# Mutating a minibinder against general odorant-binding protein 19d-like

The target was general odorant-binding protein 19d-like, from Staphylinoidea.

Target sequence: MHYFTFVYVLVIATLASVQAEDNKVSKEKLREAAMIIVNDCKEKEGASDEDIAALKEHKLPKSEKGLCMIQCLYNTIKIMKDGKFNKAGAIEVSSQALKGDEAKLTKMKEVMNECEKEIGETTGCQVAKLITECIAKHGKEFGITIPHMKSM

Starting binder sequence: NDDDDEEFLKFEYAQALFFLQMAIIMFDDDDFDLEDIKDDLFDFVKILLKNRDKLDPVTKRILKILLEVIKEEFPEEDVKELEEIIKSN

This is the structural model for those sequences.
Amino acid sequence: MHYFTFVYVLVIATLASVQAEDNKVSKEKLREAAMIIVNDCKEKEGASDEDIAALKEHKLPKSEKGLCMIQCLYNTIKIMKDGKFNKAGAIEVSSQALKGDEAKLTKMKEVMNECEKEIGETTGCQVAKLITECIAKHGKEFGITIPHMKSM
Amino acid sequence: NDDDDEEFLKFEYAQALFFLQMAIIMFDDDDFDLEDIKDDLFDFVKILLKNRDKLDPVTKRILKILLEVIKEEFPEEDVKELEEIIKSN
């Protein structure tokens, strides 16, 4: 569970944040910016308020349209393309996020290779679920934690 | 083909990196520090500014918000580079 929420952190960090008073307003503005992206995907895919509530609870939406919203988010960060898992994009984004940590980057590439094998040529919004579950499973097996990510 | 295609590809990856970084930072509020994302935030905003004519309305709203944050939280000398890009466009 901890690692399958890799992209969900973008979506769910807006709920409950205790912040230093000096930059509280700026952090709230950054959350607002992230919610603009989430709401754009919600509208494009026709997801519901219940699907948003699931993300706020660190869970995958159960509805197909909710999973299509997640696909929209995954397209935005290049983990998906044309309804499929995009290994090249996932590696490129992970490489930038893990720059300076070659051991973690090597393990992350192994995770992405295993997920490409498991997901194969599967297409559609359900792939967003497959990717999330696969990265969480294999990330834990390789001892990888996403920077700053907490238990969800 | 134009160099515009290569610069737009860089924009897409910068956008993805920024959103990933924001997700990581917001999830871990106890350790969150704006200095931790400063370089990525500035890099993303520079790319958005250089591509202002290509931005959709949603991304333009995000750019406005990010510029407000940068101006409030970082020293004026850091912000000047962004202002020069704004003037050149």
């Amino acid at each position: 569970m901890h690692y399958f929420t890799f992209v969900y952190v973008l979506v769910i960090a807006t709920l409950a944040s205790v912040q230093a008073e000096d930059n509280k307003v700026s952090k709230e503005k950054l959350r607002e910016a992230a919610m603009i992206i989430v709401n754009d995907c919600k509208e494009k895919e026709g997801a519901s308020d219940e699907d948003i509530a699931a993300l706020k609870e660190h869970k995958l939406p159960k509805s197909e349209k909710g999973l299509c919203m997640i696909q929209c988010l995954y397209n935005t960060i290049k983990i998906m393309k044309d309804g499929k898992f995009n290994k090249a994009g996932a590696i490129e984004v992970s490489s930038q996020a893990l720059k300076g940590d070659e051991a973690k980057l090597t393990k992350m590439k192994e995770v992405m290779n295993e997920c490409e094998k498991e997901i194969g040529e599967t297409t559609g919004c359900q792939v967003a679920k497959l990717i999330t579950e696969c990265i969480a499973k294999h990330g834990k097996e390789f001892g990888i934690t996403i920077p700053h990510m907490k238990s969800m | 083909n134009d160099d515009d295609d290569e610069e737009f590809l860089k924009f897409e990856y910068a956008q993805a990196l920024f959103f990933l970084q924001m997700a990581i930072i917001m999830f871990d509020d106890d350790d969150f520090d704006l200095e931790d994302i400063k370089d990525d935030l500035f890099d993303f905003v520079k790319i958005l500014l250089k591509n202002r004519d290509k931005l959709d309305p949603v991304t333009k709203r995000i750019l406005k918000i990010l510029l407000e944050v940068i101006k409030e939280e970082f020293p004026e000398e850091d912000v000047k580079e962004l202002e020069e890009i704004i003037k050149s466009n």

All structures here were modeled, so every effect on binding is a prediction rather than a measurement.

## L20E/E72R

Grafting L20E/E72R onto the starting design, our first template, left its predicted grip essentially unchanged. Binder Leu20 had packed against target Phe6 and Val93; in a shifted pose, Glu20 lay against target Val7. Reversing the charge at binder position 72 traded a salt bridge with target Lys29 for one with Asp22, plus packing on Val25. Finding new partners may have offset the losses.

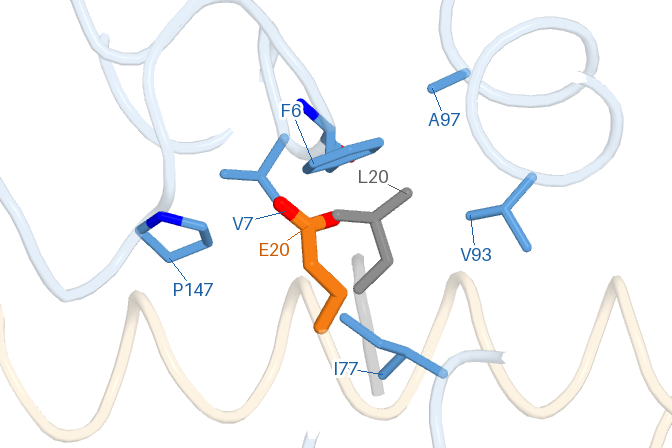
L20E near target Phe6, Val7 and Val93, with the old side chain gray, the new one orange and target residues blue. Each close-up shows one of several predicted models, with close polar atoms joined by dashes; some don't hold up in repeat predictions, and the text doesn't count them.

## F27Y/D29Q

For F27Y/D29Q, the short version was likely no change in binding. Binder Phe27 had rested on target Val9, whereas Tyr27 found no steady partner. Gln29 grazed target Arg31 from a previously unengaged binder loop position. The bridge from binder Glu72 to target Lys29 also disappeared, suggesting that it was dispensable.

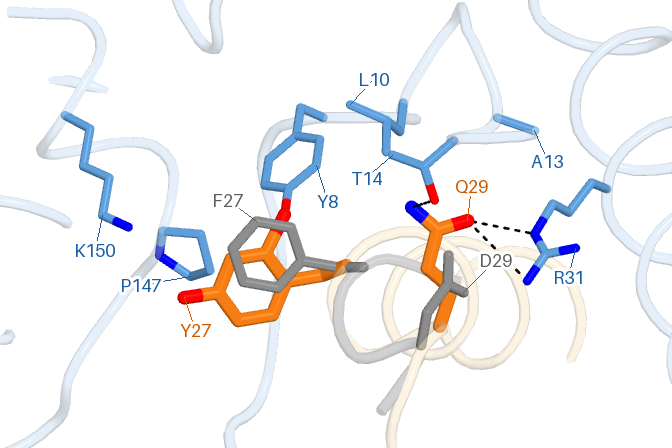
F27Y/D29Q near target Tyr8, Leu10 and Arg31.

## M22A/F32L/E68Q

The M22A/F32L/E68Q mutant looked neither better nor worse than the template in the models. As the pose shifted, binder Ala22 packed on target Ala34, where Met22 had only brushed Leu30. Binder Leu32 lost the ring's packing on target Lys27 but kept the backbone hydrogen bond, which needs no particular side chain. Neutral Gln68 gave up the binder's salt bridge to target Lys29 at that position.

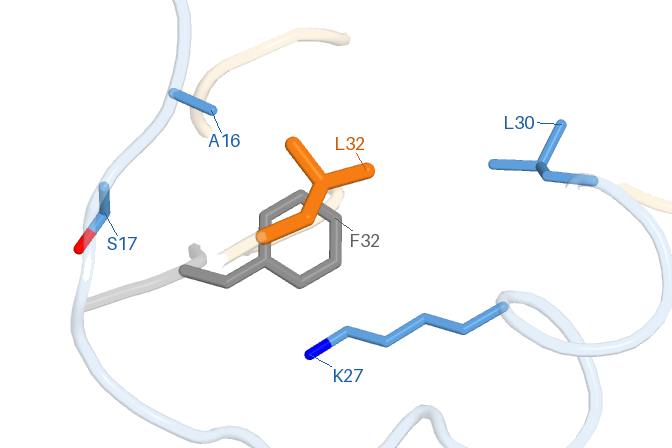
F32L beside target Lys27 and Leu30.

## D28Y/R61L/V69D

D28Y/R61L/V69D produced far weaker predicted binding, with no reliable pose. Binder Asp28 had lacked a steady contact, while in helix 3, Arg61 had packed on target Ile36 and Val69 on Ser26, Lys29 and Leu30. Burying aspartate in valine's place was a plausible penalty, although no mutant tested it alone.

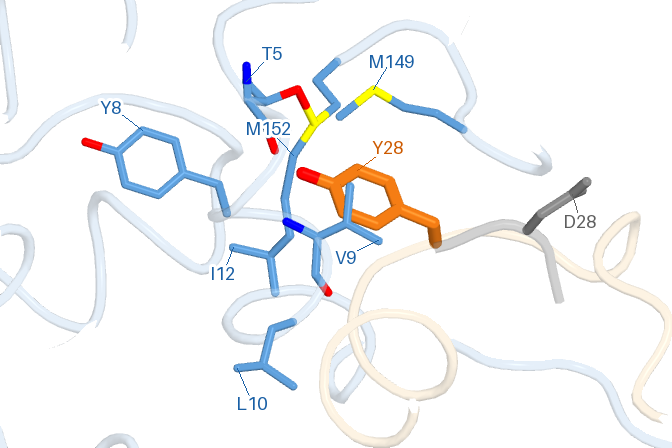
D28Y laid onto the template's pose, near target Tyr8, Val9 and Ile12.

## F27G/F32D/E73N

Predicted affinity for F27G/F32D/E73N was severely compromised, and the complex could not be placed with confidence. The binder gave up the rings that had contacted target Val9 and Lys27, as well as Glu73, which had hydrogen-bonded to target Ser26. Lost packing, added flexibility from glycine or asparagine's shorter reach could each have contributed.

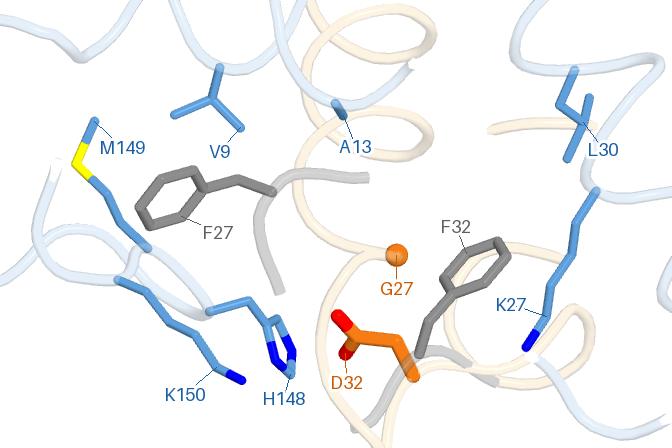
F27G/F32D laid onto the template's pose, near target Val9, Lys27 and Leu30.

## F27R/D28E

Introducing F27R/D28E left the modeled grip about the same. The pose shifted, and binder Arg27 merely brushed target Pro147 in place of the old contact with Val9. Glu28 remained as unengaged as Asp28. The binder evidently did not need an aromatic ring at position 27 at this stage.

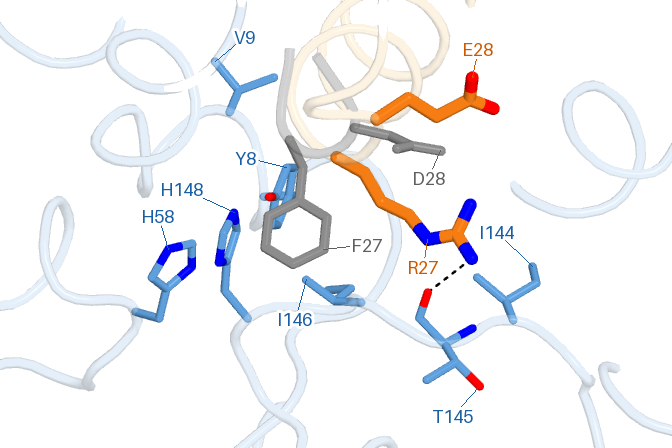
F27R/D28E near target Val9, His58 and His148.

## F19V/F27Y/R61E

F19V/F27Y/R61E likely made no difference to binding. Binder Phe19 had packed on target Ile37 and Thr76, but the smaller Val19 hardly reached Ile37, and Tyr27 again lacked a partner. Binder Glu61 still packed on target Ile36, suggesting that the side chain's carbon stem mattered more than its charge. In the shifted pose, binder Asp30 gained a backbone hydrogen bond to target Lys27 and a salt bridge to Arg31, perhaps compensating.

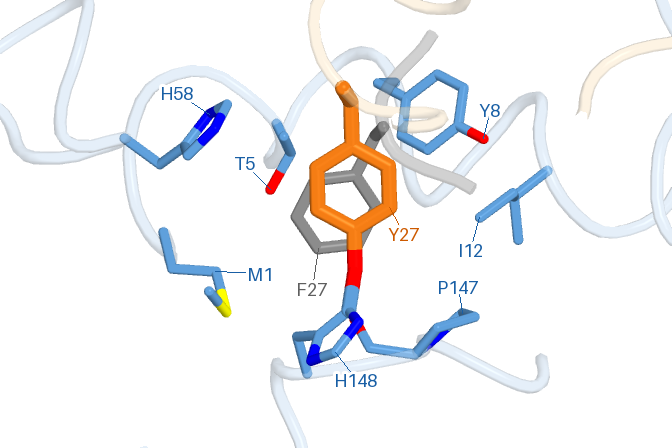
F27Y near target Tyr8, His58 and His148.

## E12D/Q15L/F27W

The E12D/Q15L/F27W mutant looked comparable to the template in predicted binding. The shorter binder Asp12 kept packing on target Lys78 but lost the salt bridge, and Leu15, like Gln15, made no lasting contact. With the pose shifted, the binder's broad Trp27 ring lay against target His58 and His148 instead of Val9, for no net gain.

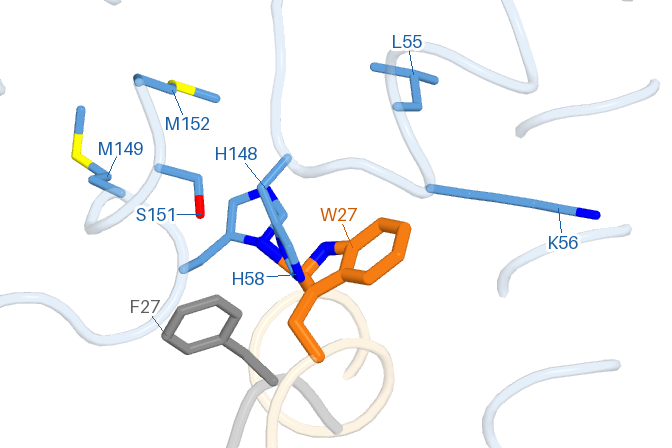
F27W beside target His58 and His148.

## I62F/E68P

I62F/E68P gave weaker predicted binding and no dependable pose. Binder Ile62 had fitted against target Ile36 and Ile37, and Glu68 had bridged to Lys29. Glutamine at 68 had been tolerated, so losing the charge seemed an insufficient explanation. Proline, which lacks the backbone NH that helices rely on, may have distorted helix 3, or phenylalanine may have crowded the target's isoleucines.

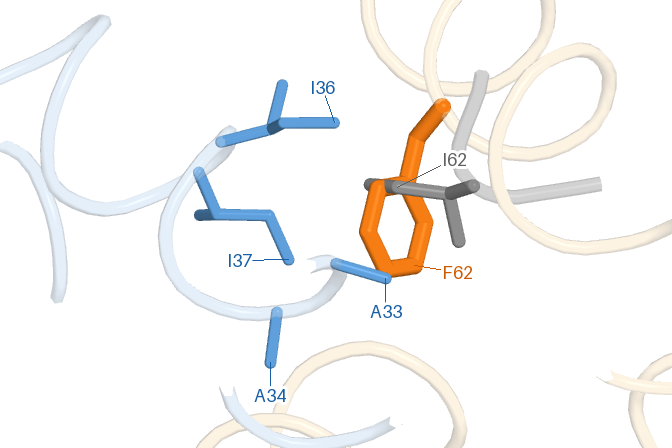
I62F beside target Ile36 and Ile37.

## Y13F/L20A

Modeled affinity for Y13F/L20A was essentially unaltered. Without its hydroxyl, binder residue 13 kept packing on target Glu92 but lost Lys78. Binder Ala20 only grazed target Ile77, giving up leucine's contacts with Phe6 and Val93. The pose shifted and shed further packing, so the contacts did not explain the even result.

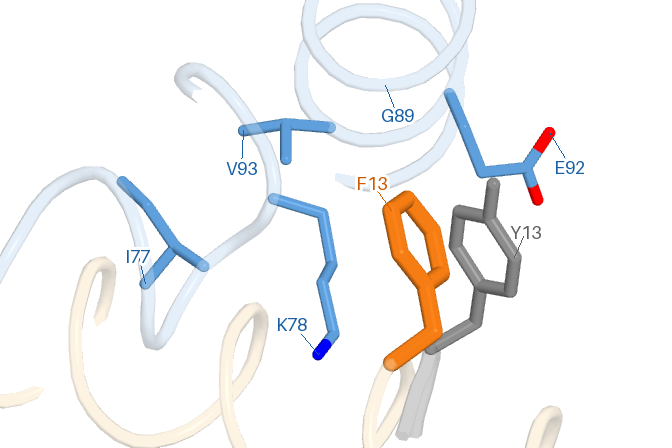
Y13F near target Lys78 and Glu92.

## A16I/F27I/E73Q

Putting A16I/F27I/E73Q into the template loosened its predicted grip. Binder Ala16 had sat against target Ile77 and Lys78; after a pose shift, neither Ile16 nor Ile27 held a steady contact. Binder Gln73 preserved the hydrogen bond to target Ser26, though not the packing on Asn23. Since position 27 had accepted varied side chains, excess bulk at 16 was a reasonable but unproven suspect.

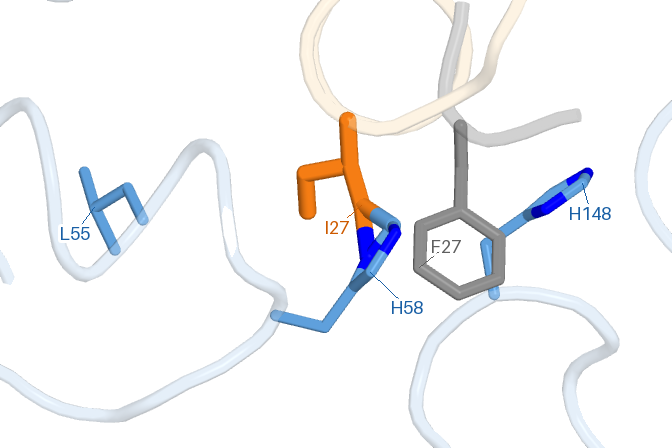
F27I near target Leu55, His58 and His148, with the old binder laid onto the new pose.

## A16G/L17Y

For A16G/L17Y, the upshot was likely better binding. Binder Gly16 only skimmed target Thr76, Ile77, Lys78 and Val93, while Tyr17 kept leucine's packing on target Gln96 and added Ala97. The pose shifted, bringing binder Tyr13 onto target Gly89. Removing a methyl group may have let helix 1 settle while the larger ring covered more surface, but the two effects could not be separated. This mutant became the template.

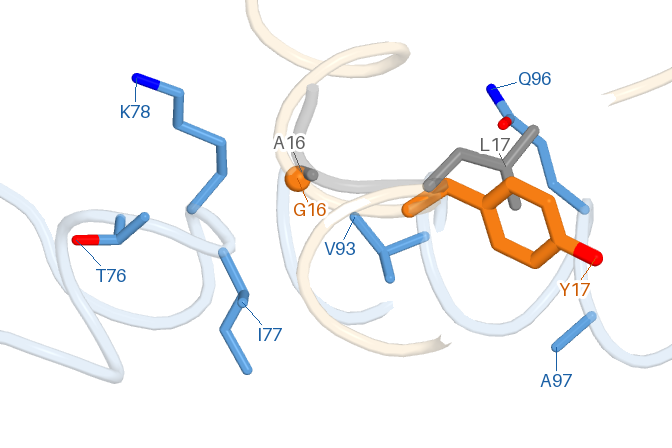
A16G/L17Y near target Ile77, Lys78, Gln96 and Ala97.

## A23S/I24P/V58T

The A23S/I24P/V58T mutant looked like a far better binder than the template in the models. Threonine is shaped like valine but carries a hydroxyl, and binder Thr58 hydrogen-bonded to target Asp40, where Val58 had only packed. Binder Ser23 packed on target Pro147, whereas Ala23 had grazed Ala34. Binder Pro24 gave up isoleucine's packing on target Pro147 and His148 and just brushed Lys150.

The pose shifted too: binder Tyr17 gained a hydrogen bond to target Glu92 while leaving Ala97, and binder Gln15 took over from Phe19 on target Ile37. Better polar pairing and a reseated helix 1 may both have helped. All three mutations were carried into the new template.

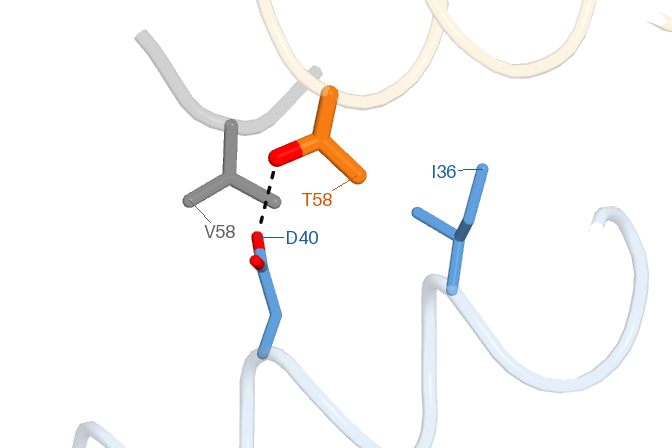
V58T beside target Ile36 and Asp40.

## F19M/M26I

F19M/M26I produced weaker predicted binding than this template. Binder Phe19 had packed on target Leu73 and Ile77; flexible Met19 kept Ile77 but swapped Leu73 for Ile37. At binder position 26, branched isoleucine kept target Ala34 but exchanged Met35 for Arg31, and binder Phe32 lost target Leu30. Both new residues were hydrophobic, so shape was the likelier problem.

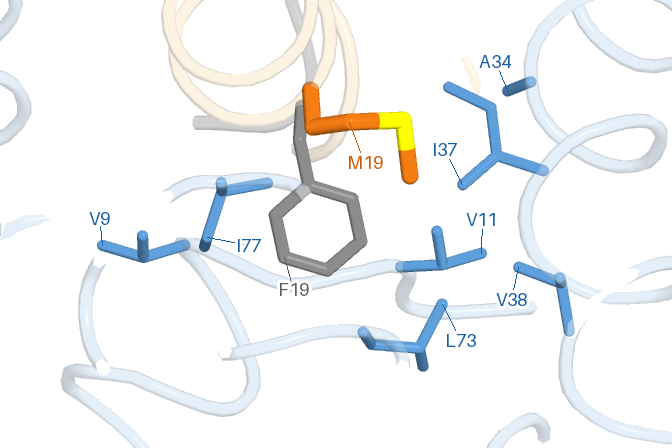
F19M among target Ile37, Leu73 and Ile77.

## F18V/M22I

Predicted affinity for F18V/M22I was compromised. Binder Phe18 had covered target Ala33 and Ala34, whereas Val18 made no steady contact. Binder Ile22 took over that patch, leaving target Leu30, where Met22 had packed. In the shifted pose, binder Phe19 lost target Leu73 and Ser23 lost Pro147. A large ring may have suited the flat alanine surface better, though either mutation could have been responsible.

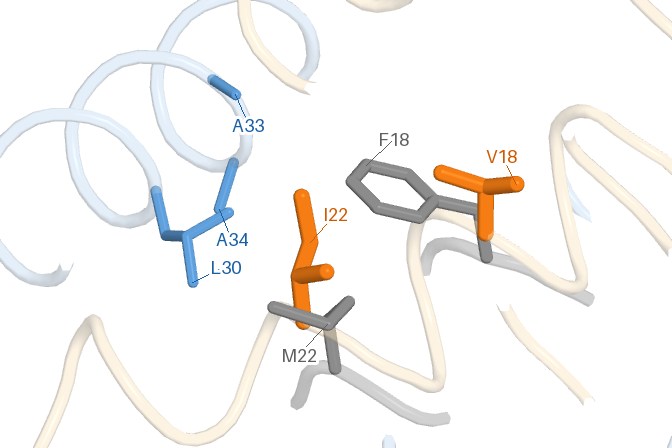
F18V/M22I near target Leu30, Ala33 and Ala34, with the old binder laid onto the new pose.

## F19M/L34I

Adding F19M/L34I to the template loosened its modeled grip. Binder Met19 again traded target Leu73 for Ile37. In helix 2, binder Ile34 packed on target Ser26 and Leu30, whereas Leu34 had contacted Asn23 and Lys27. Binder Glu72 regained its bridge to target Lys29, but Asp28 lost its bridge to target Lys150. The repeated decline cast suspicion on F19M, although it was never tested alone.

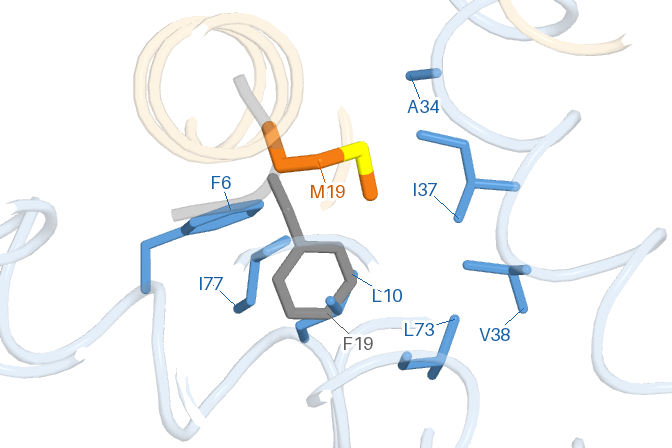
F19M near target Ala34, Ile37, Leu73 and Ile77.

## What the predictions favor for this target

The best design carried A16G/L17Y/A23S/I24P/V58T. It had a confidently modeled interface and far better predicted binding than the start.

Final binder sequence: NDDDDEEFLKFEYAQGYFFLQMSPIMFDDDDFDLEDIKDDLFDFVKILLKNRDKLDPTTKRILKILLEVIKEEFPEEDVKELEEIIKSN

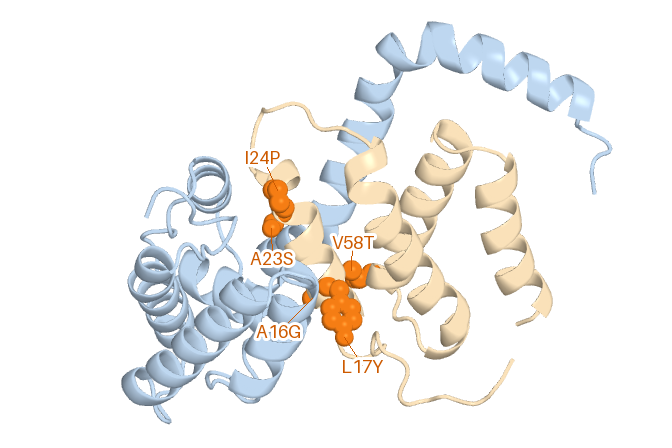
The final complex, with the target pale blue, the binder pale orange and the mutated side chains as orange spheres.

The predictions favor a hydrophobic helix 1, with binder Phe18 over target Ala33 and Ala34, Phe19 against Leu73 and Ile77, Met22 on Leu30, and Met26 on Ala34 and Met35. They also favor a tiny residue at binder position 16 beside Tyr17, which packs on target Val93 and Gln96 and hydrogen-bonds to Glu92. Ser23 and Pro24 belong with Thr58, since these binder residues arrived together.

On helix 3, the models favor aliphatic binder residues at 62, 65 and 69, facing the target helix from Ser26 to Ile37. Polar partners flank them: binder Thr58 for target Asp40, and binder Glu73 for target Ser26. Binder Leu34 and the loop's Phe32 cover target Lys27.

Binder position 27 and the salt bridges to target Lys29 seemed negotiable early on, although Phe27 finally packed on target Leu55, Lys56 and His148. With the caution that mutations always came in groups, the predictions argue against bulk at binder positions 16 and 62, aspartate at 32 or 69, proline within helix 3, and reshaping the hydrophobic residues at 18, 19, 22, 26 and 34 in the final design.